# Side-chain swaps in a nanobody against a DUF2795 domain-containing protein

The target is a DUF2795 domain-containing protein from Actinomycetospora.

Target sequence: MAAVLDGIDFPVRPWQIAAAADEFGVDALTRTKIAQIPDREYSDVFDIVVALTSTPAHLRSRRPL

Starting nanobody, numbered sequentially along the chain: QVQLQESGGGLVQPGGSLRLSCAASGSITDDNIVGWYRQAPGKQREPVAISLSEDLMLYAEPVKGRFTISRDNAQNKVYLQMNSLKPEDTAVYYCWLFSWKTDQISWGQGTQVTVSS

The predicted pose of the binder on its target:
């Protein structure tokens, strides 16, 4: 995955990242995880990694007091 | 389940240096992304530095040229060398690890860095 992410031409959407990973021979489970990050344009590798490390939506919203 | 413990934080004057360490309870491999986030008082947690592999490192713009992330997979440790520290770098620094294999993220407890002029 690191080599795939380093070789991408930005901006990209998740399906483009998953397609690049597939061409590189990355396993199907990892490609599926990439396709599940929020469907938007990503401007650099840092932006992708932040999305991967984000908490799930229900944890991000935190319960009201 | 990997547990992470940060150390090396403290009080330093502007222009000073600190080296943070993060000890992992399990193996760190090339299937892991590791990095550092920081959180200043009253602010959201922000990414600082990311190691995608032993050879690929990325940095947030405010720290480029001043901070260096490294990892030692043999010793299960991650480091953050912080040089030319500024008051704006004052925060709690968190080590984190993501596993492509398990799709899980682990966070450390945090270590305080204070840069006081």

All structures and binding effects here are computed predictions, not measurements.

## 1. L58A and W100R

L58A with W100R is predicted to be unfavorable. In the template, the best design so far, L58 in CDR2 rests on target V45 and F46, while W100 in CDR3 meets target M1, T30, I34 and L52. The variant cannot be placed reliably. Both swaps remove hydrophobic surface, so either could be responsible.

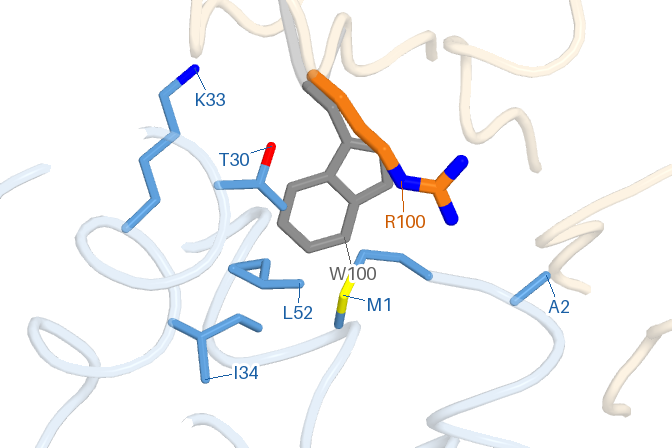
W100R laid onto the template's pose near target M1, T30, K33, I34 and L52, with the old side chain gray, the new one orange and target residues blue. These views use one predicted model apiece and draw its polar contacts as dashes; the description keeps to bonds found in a majority of the models.

## 2. I50V and S53D

The predicted outcome of I50V and S53D is essentially no change. Both sit in CDR2. Valine keeps the isoleucine's contacts with target F46 and V49, and D53 leans on target A2, which serine only brushed. The nanobody's K101 adds a backbone hydrogen bond to target K33, but the template stays.

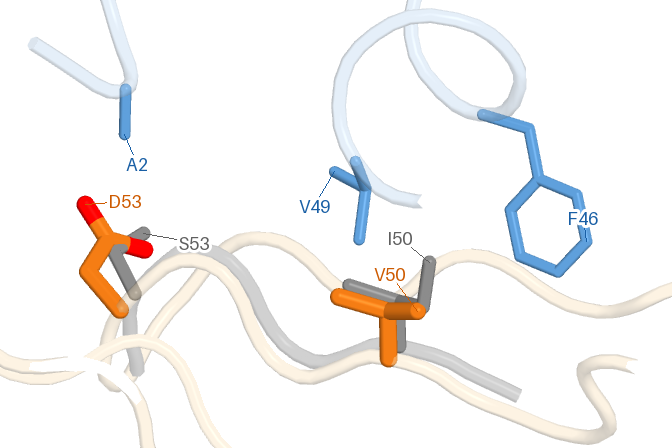
I50V and S53D with target A2, F46 and V49.

## 3. L56M and I105Q

Here is the call for L56M and I105Q: predicted binding is up. In CDR2, M56 keeps target D6 but leaves A2; in CDR3, Q105 only grazes target T53, where isoleucine sat snugly.

The pose shifts. Nanobody L52 gains target A2 and V49, and L58 gains V49, while hydrogen bonds from Y37 to target T53 and from W100 to target K33 disappear. Better nonpolar packing by CDR2 may explain the gain, though neither swap can be credited alone. Both carry forward.

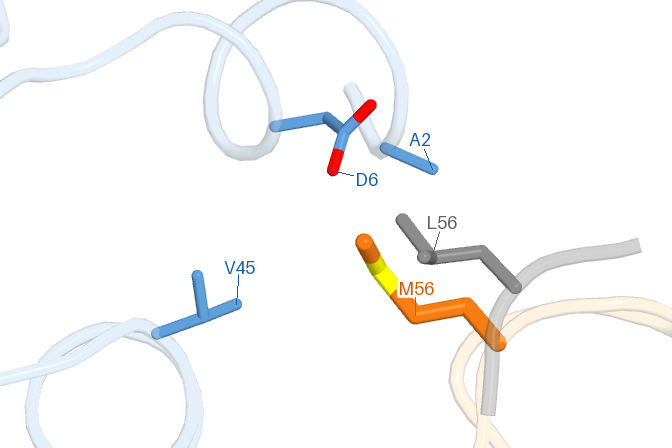
L56M with target A2, D6 and V45.

## 4. L58M and D103E

Introduce L58M and D103E and what you get is a decline in predicted binding. The template's L58 covers target V45, F46 and V49, and D103 in CDR3 lies against target L29 and forms a salt bridge with K33. The variant has no dependable pose. These swaps preserve chemical character, so length or shape may matter at one or both sites. Neither is kept.

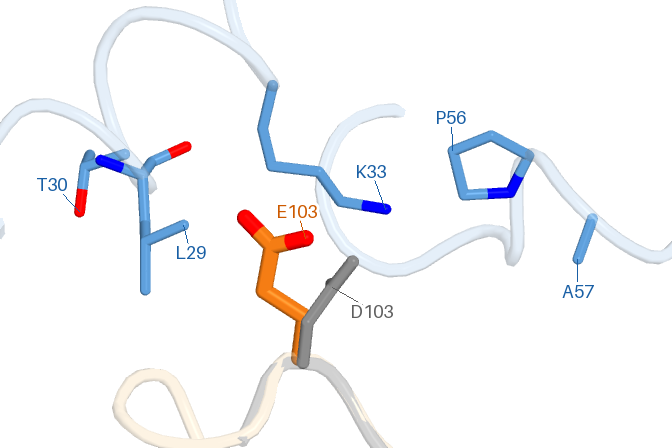
D103E with target L29, T30, K33, P56 and A57.

## 5. L52F and D55S

Against the target, L52F with D55S makes for a better predicted binder. The nanobody's L52 touched target A2 and V49; phenylalanine keeps these and reaches M1 and L5. Position 55, also in CDR2, has no lasting contact before or after.

The ring plausibly fills a nonpolar patch more completely, although removing the aspartate's charge may also contribute. Some contacts lapse, including M56 with target D6 and W100 with target L52. This variant becomes the template.

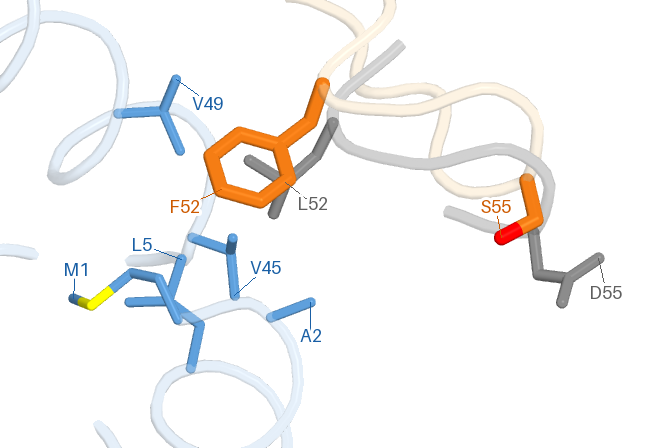
L52F and D55S with target M1, A2, L5, V45 and V49.

## 6. K101F

K101F is predicted to be strongly favorable. The CDR3 lysine had no steady partner, whereas phenylalanine settles on target L29. Neighboring W100 gains target M1 and a hydrogen bond to T30, and M56 reaches target L5, though D103 loses a hydrogen bond to the backbone of target A57.

This swap stands alone, so it earns the credit. The ring probably both covers the leucine and steadies the loop. F101 joins the template.

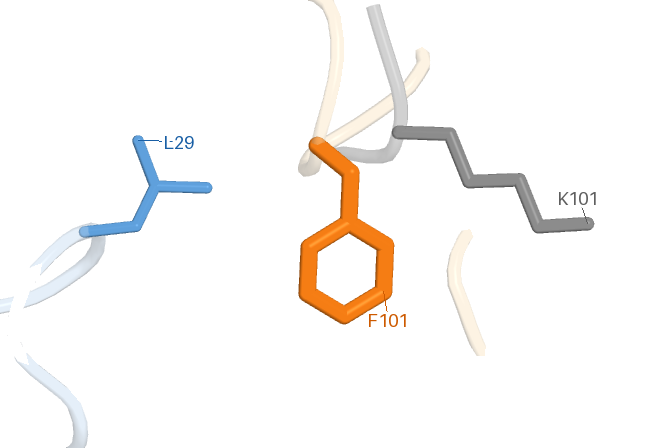
K101F with target L29.

## 7. Y59F

The expected outcome of Y59F is little change. Either ring at this CDR2 position only skims target F46, suggesting that the hydroxyl matters little. A salt bridge appears between nanobody K64 and target D44 without a clear benefit, and the template keeps Y59.

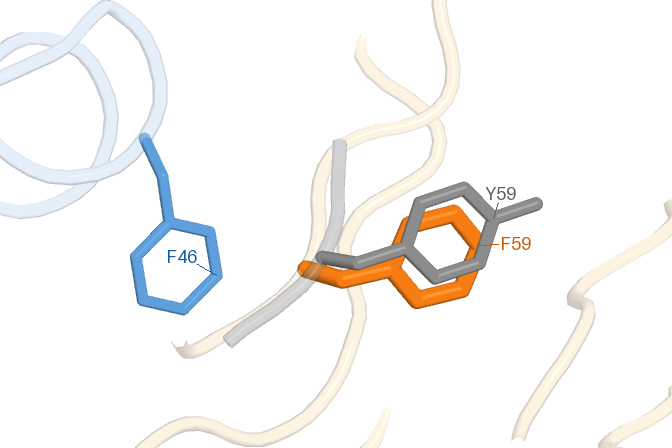
Y59F with target F46.

## 8. L58D

Here is the call for L58D: predicted binding is sharply down. Leucine sat on target V45, F46 and V49; with aspartate, no convincing pose emerges. Burying a charge against this hydrophobic patch would be costly, and nearby target D44 could add repulsion. L58 stays.

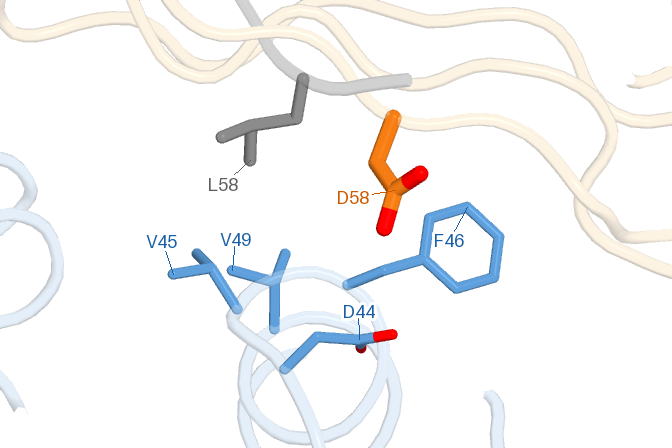
L58D with target D44, V45, F46 and V49.

## 9. W100K and Q105N

Introduce W100K and Q105N and what you get is a steep decline in predicted binding. The template's W100 spans target M1, T30, K33 and L52, hydrogen bonding to T30 and, through backbone, to K33. Q105 merely brushes target T53. The variant's placement is uncertain. Losing the broad ring and bringing a positive charge near target K33 seems the likelier cause, but the swaps are not separated. Both are dropped.

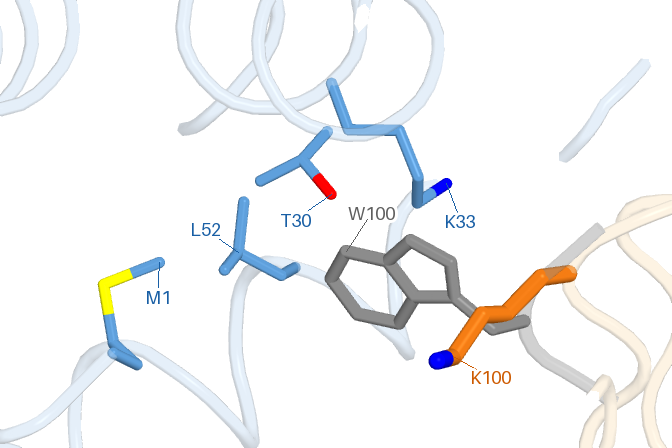
W100K with target M1, T30, K33 and L52.

## 10. I33L and Y59F

Against the target, I33L with Y59F makes for a roughly unchanged binder in the prediction. In CDR1, I33 grazed target T53, and leucine grazes both T53 and V49. F59 stays marginal to target F46, and the salt bridge from K64 to target D44 reappears. Such light contacts seem to offer little, and the template stands.

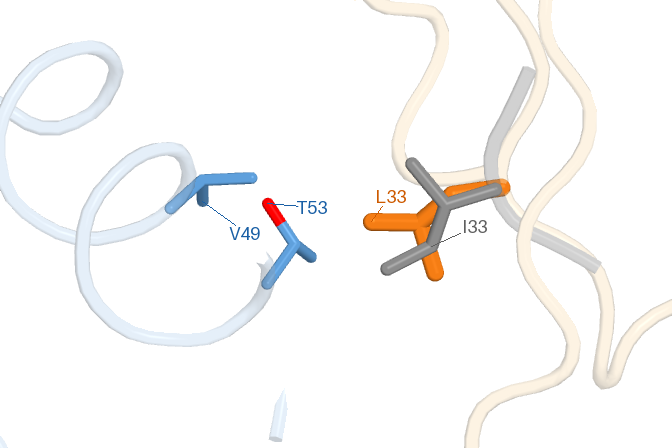
I33L with target V49 and T53.

## 11. Y59F and S99D

Y59F with S99D has no appreciable predicted effect. Position 59 again skims target F46, and neither serine nor aspartate at 99 in CDR3 holds a target contact. The new charge is presumably tolerated because it stays out of the interface. Neither swap is adopted.

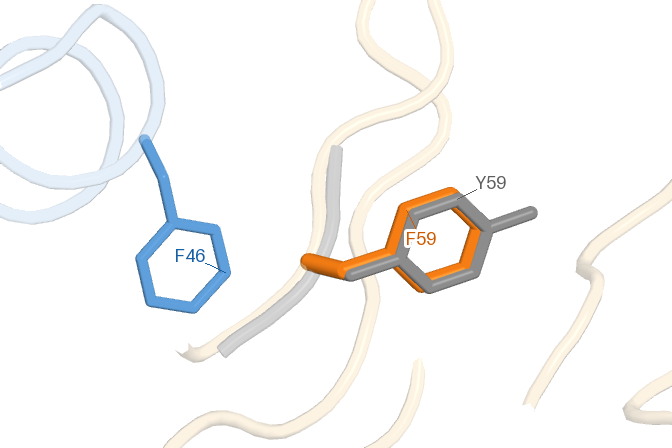
Y59F with target F46.

## 12. M56N and F101V

The predicted outcome of M56N and F101V is a large loss. M56 lay across target A2 and L5, but the shorter, polar asparagine only brushes A2. Valine loses the phenylalanine's hold on target L29, and W100 lets go of target M1 and T30. D103 regains its hydrogen bond to target A57. Both sites give up nonpolar contact, so the blame cannot be divided. The template is retained.

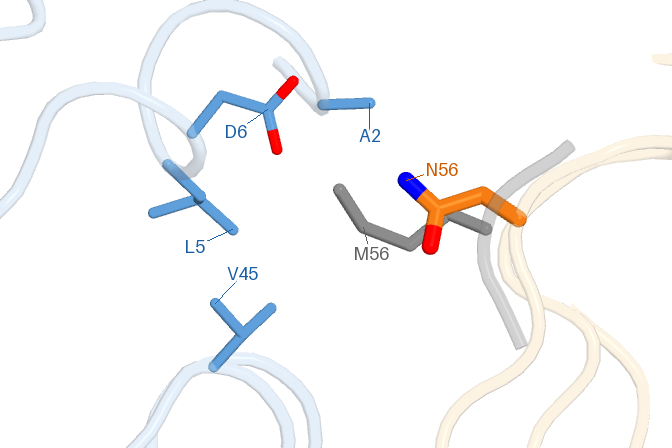
M56N with target A2, L5, D6 and V45.

## 13. Q104K

Here is the call for Q104K: predicted binding is about flat. Neither side chain at this CDR3 position engages the target steadily, which probably explains why the added charge matters so little. Q104 remains.

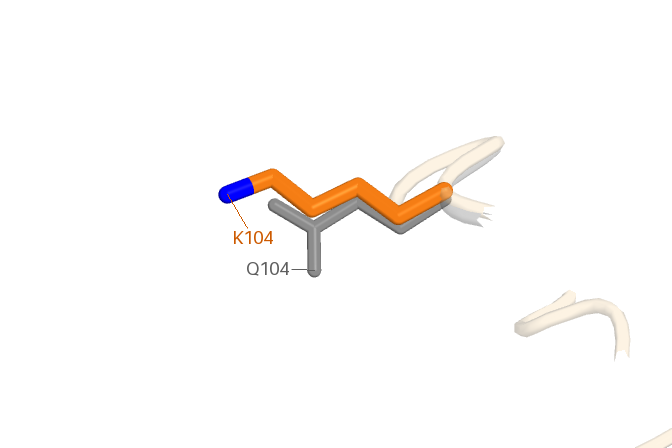
Q104K, with no target residue close enough to be drawn.

## 14. F52Y and F101L

Introduce F52Y and F101L and what you get is a marked decline in predicted binding. Tyrosine keeps target A2, L5 and V49 but loses M1, and leucine fails to hold target L29. M56 loses target L5, while W100 loses target M1 and its hydrogen bond to T30.

Those last changes undo what arrived with K101F, hinting that hydrophobicity alone is not enough at 101. The tyrosine's hydroxyl may also suit its nonpolar surroundings poorly. Neither swap is kept.

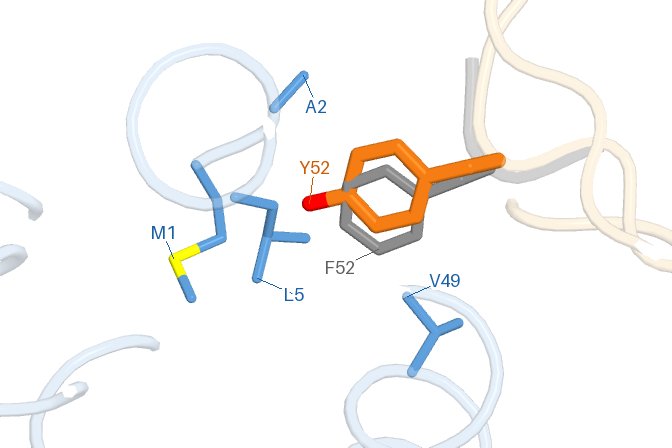
F52Y with target M1, A2, L5 and V49.

## 15. F52I and Y59R

Against the target, F52I with Y59R makes for a much worse predicted binder. Isoleucine retains target A2 and V49 but gives up M1 and L5, and M56 also slips off L5. Arginine, like tyrosine, only grazes target F46. The contacts point toward the missing ring at 52, though a cost from R59 cannot be excluded. The template holds.

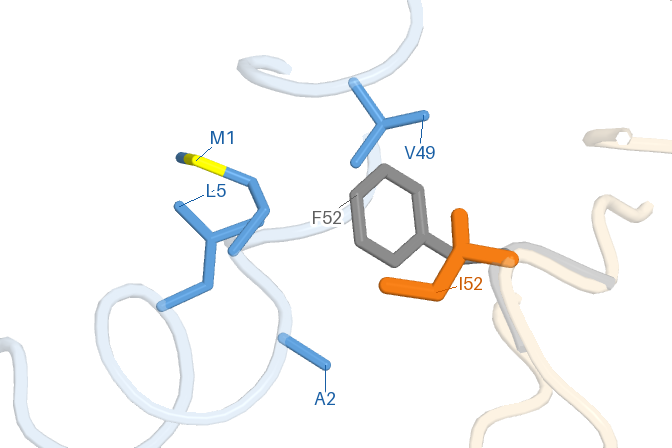
F52I with target M1, A2, L5 and V49.

## 16. W100Q

W100Q is predicted to be strongly unfavorable. Glutamine still hydrogen bonds to target T30 but loses the tryptophan's packing against target M1, T30, K33 and L52, along with the backbone bond to K33. The pose shifts, with M56 leaving target A2 and F101 leaving target L29. The hydrogen bond alone apparently cannot replace the large ring, so W100 stays.

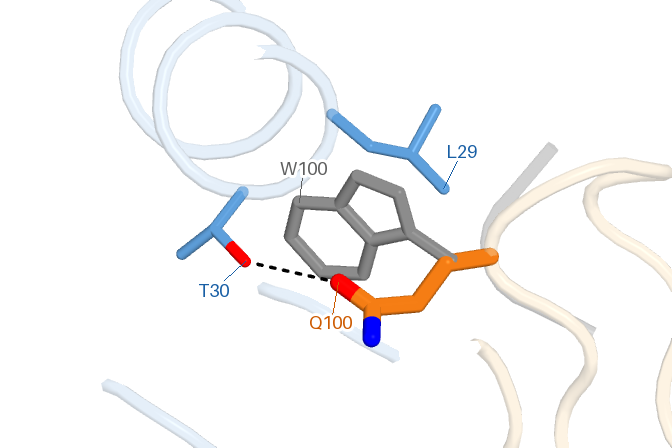
W100Q, with the old binder laid onto the new pose near target L29 and T30.

## The resulting design

The best design is variant 6, carrying L52F, D55S, L56M, K101F and I105Q. It is predicted to bind far better than the start, with a confidently modelled interface.

Final sequence: QVQLQESGGGLVQPGGSLRLSCAASGSITDDNIVGWYRQAPGKQREPVAISFSESMMLYAEPVKGRFTISRDNAQNKVYLQMNSLKPEDTAVYYCWLFSWFTDQQSWGQGTQVTVSS

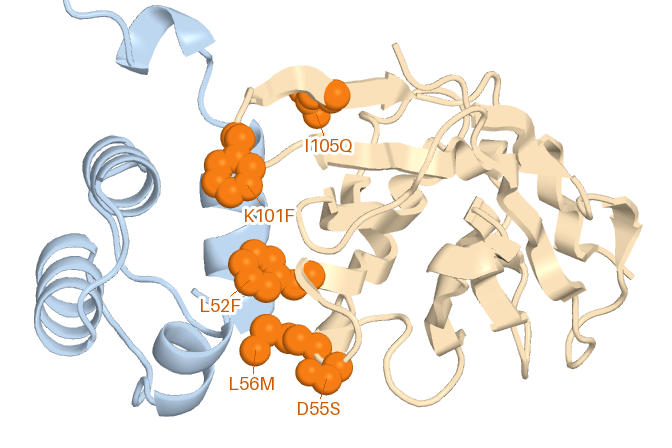
The whole final complex, with the target pale blue, the binder pale orange and side chains that differ from the start as orange spheres.

## What this target wants

The predictions favor broad hydrophobic coverage of the target's helices. In CDR2, that means phenylalanine at 52 over target M1, A2, L5 and V49, methionine at 56 beside A2 and L5, and leucine at 58 on V45, F46 and V49. Nanobody P47, I50 and A60 complete the cover of target F46, with valine apparently tolerated at 50.

In CDR3, the predictions favor large aromatics: tryptophan at 100 between target M1, T30, K33 and L52, and phenylalanine at 101 on target L29. Nanobody W96 and F98 rest on target T53, and D103 forms salt bridges with target K33 and R60, though none of these is tested alone.

The clearest things to avoid are an acidic residue at 58 and a smaller, polar one at 100. Variants that replace F52, M56 or F101 also fare badly, although only paired swaps test this. Modest changes at the nanobody's peripheral positions 33, 59, 99 and 104 are predicted to gain little.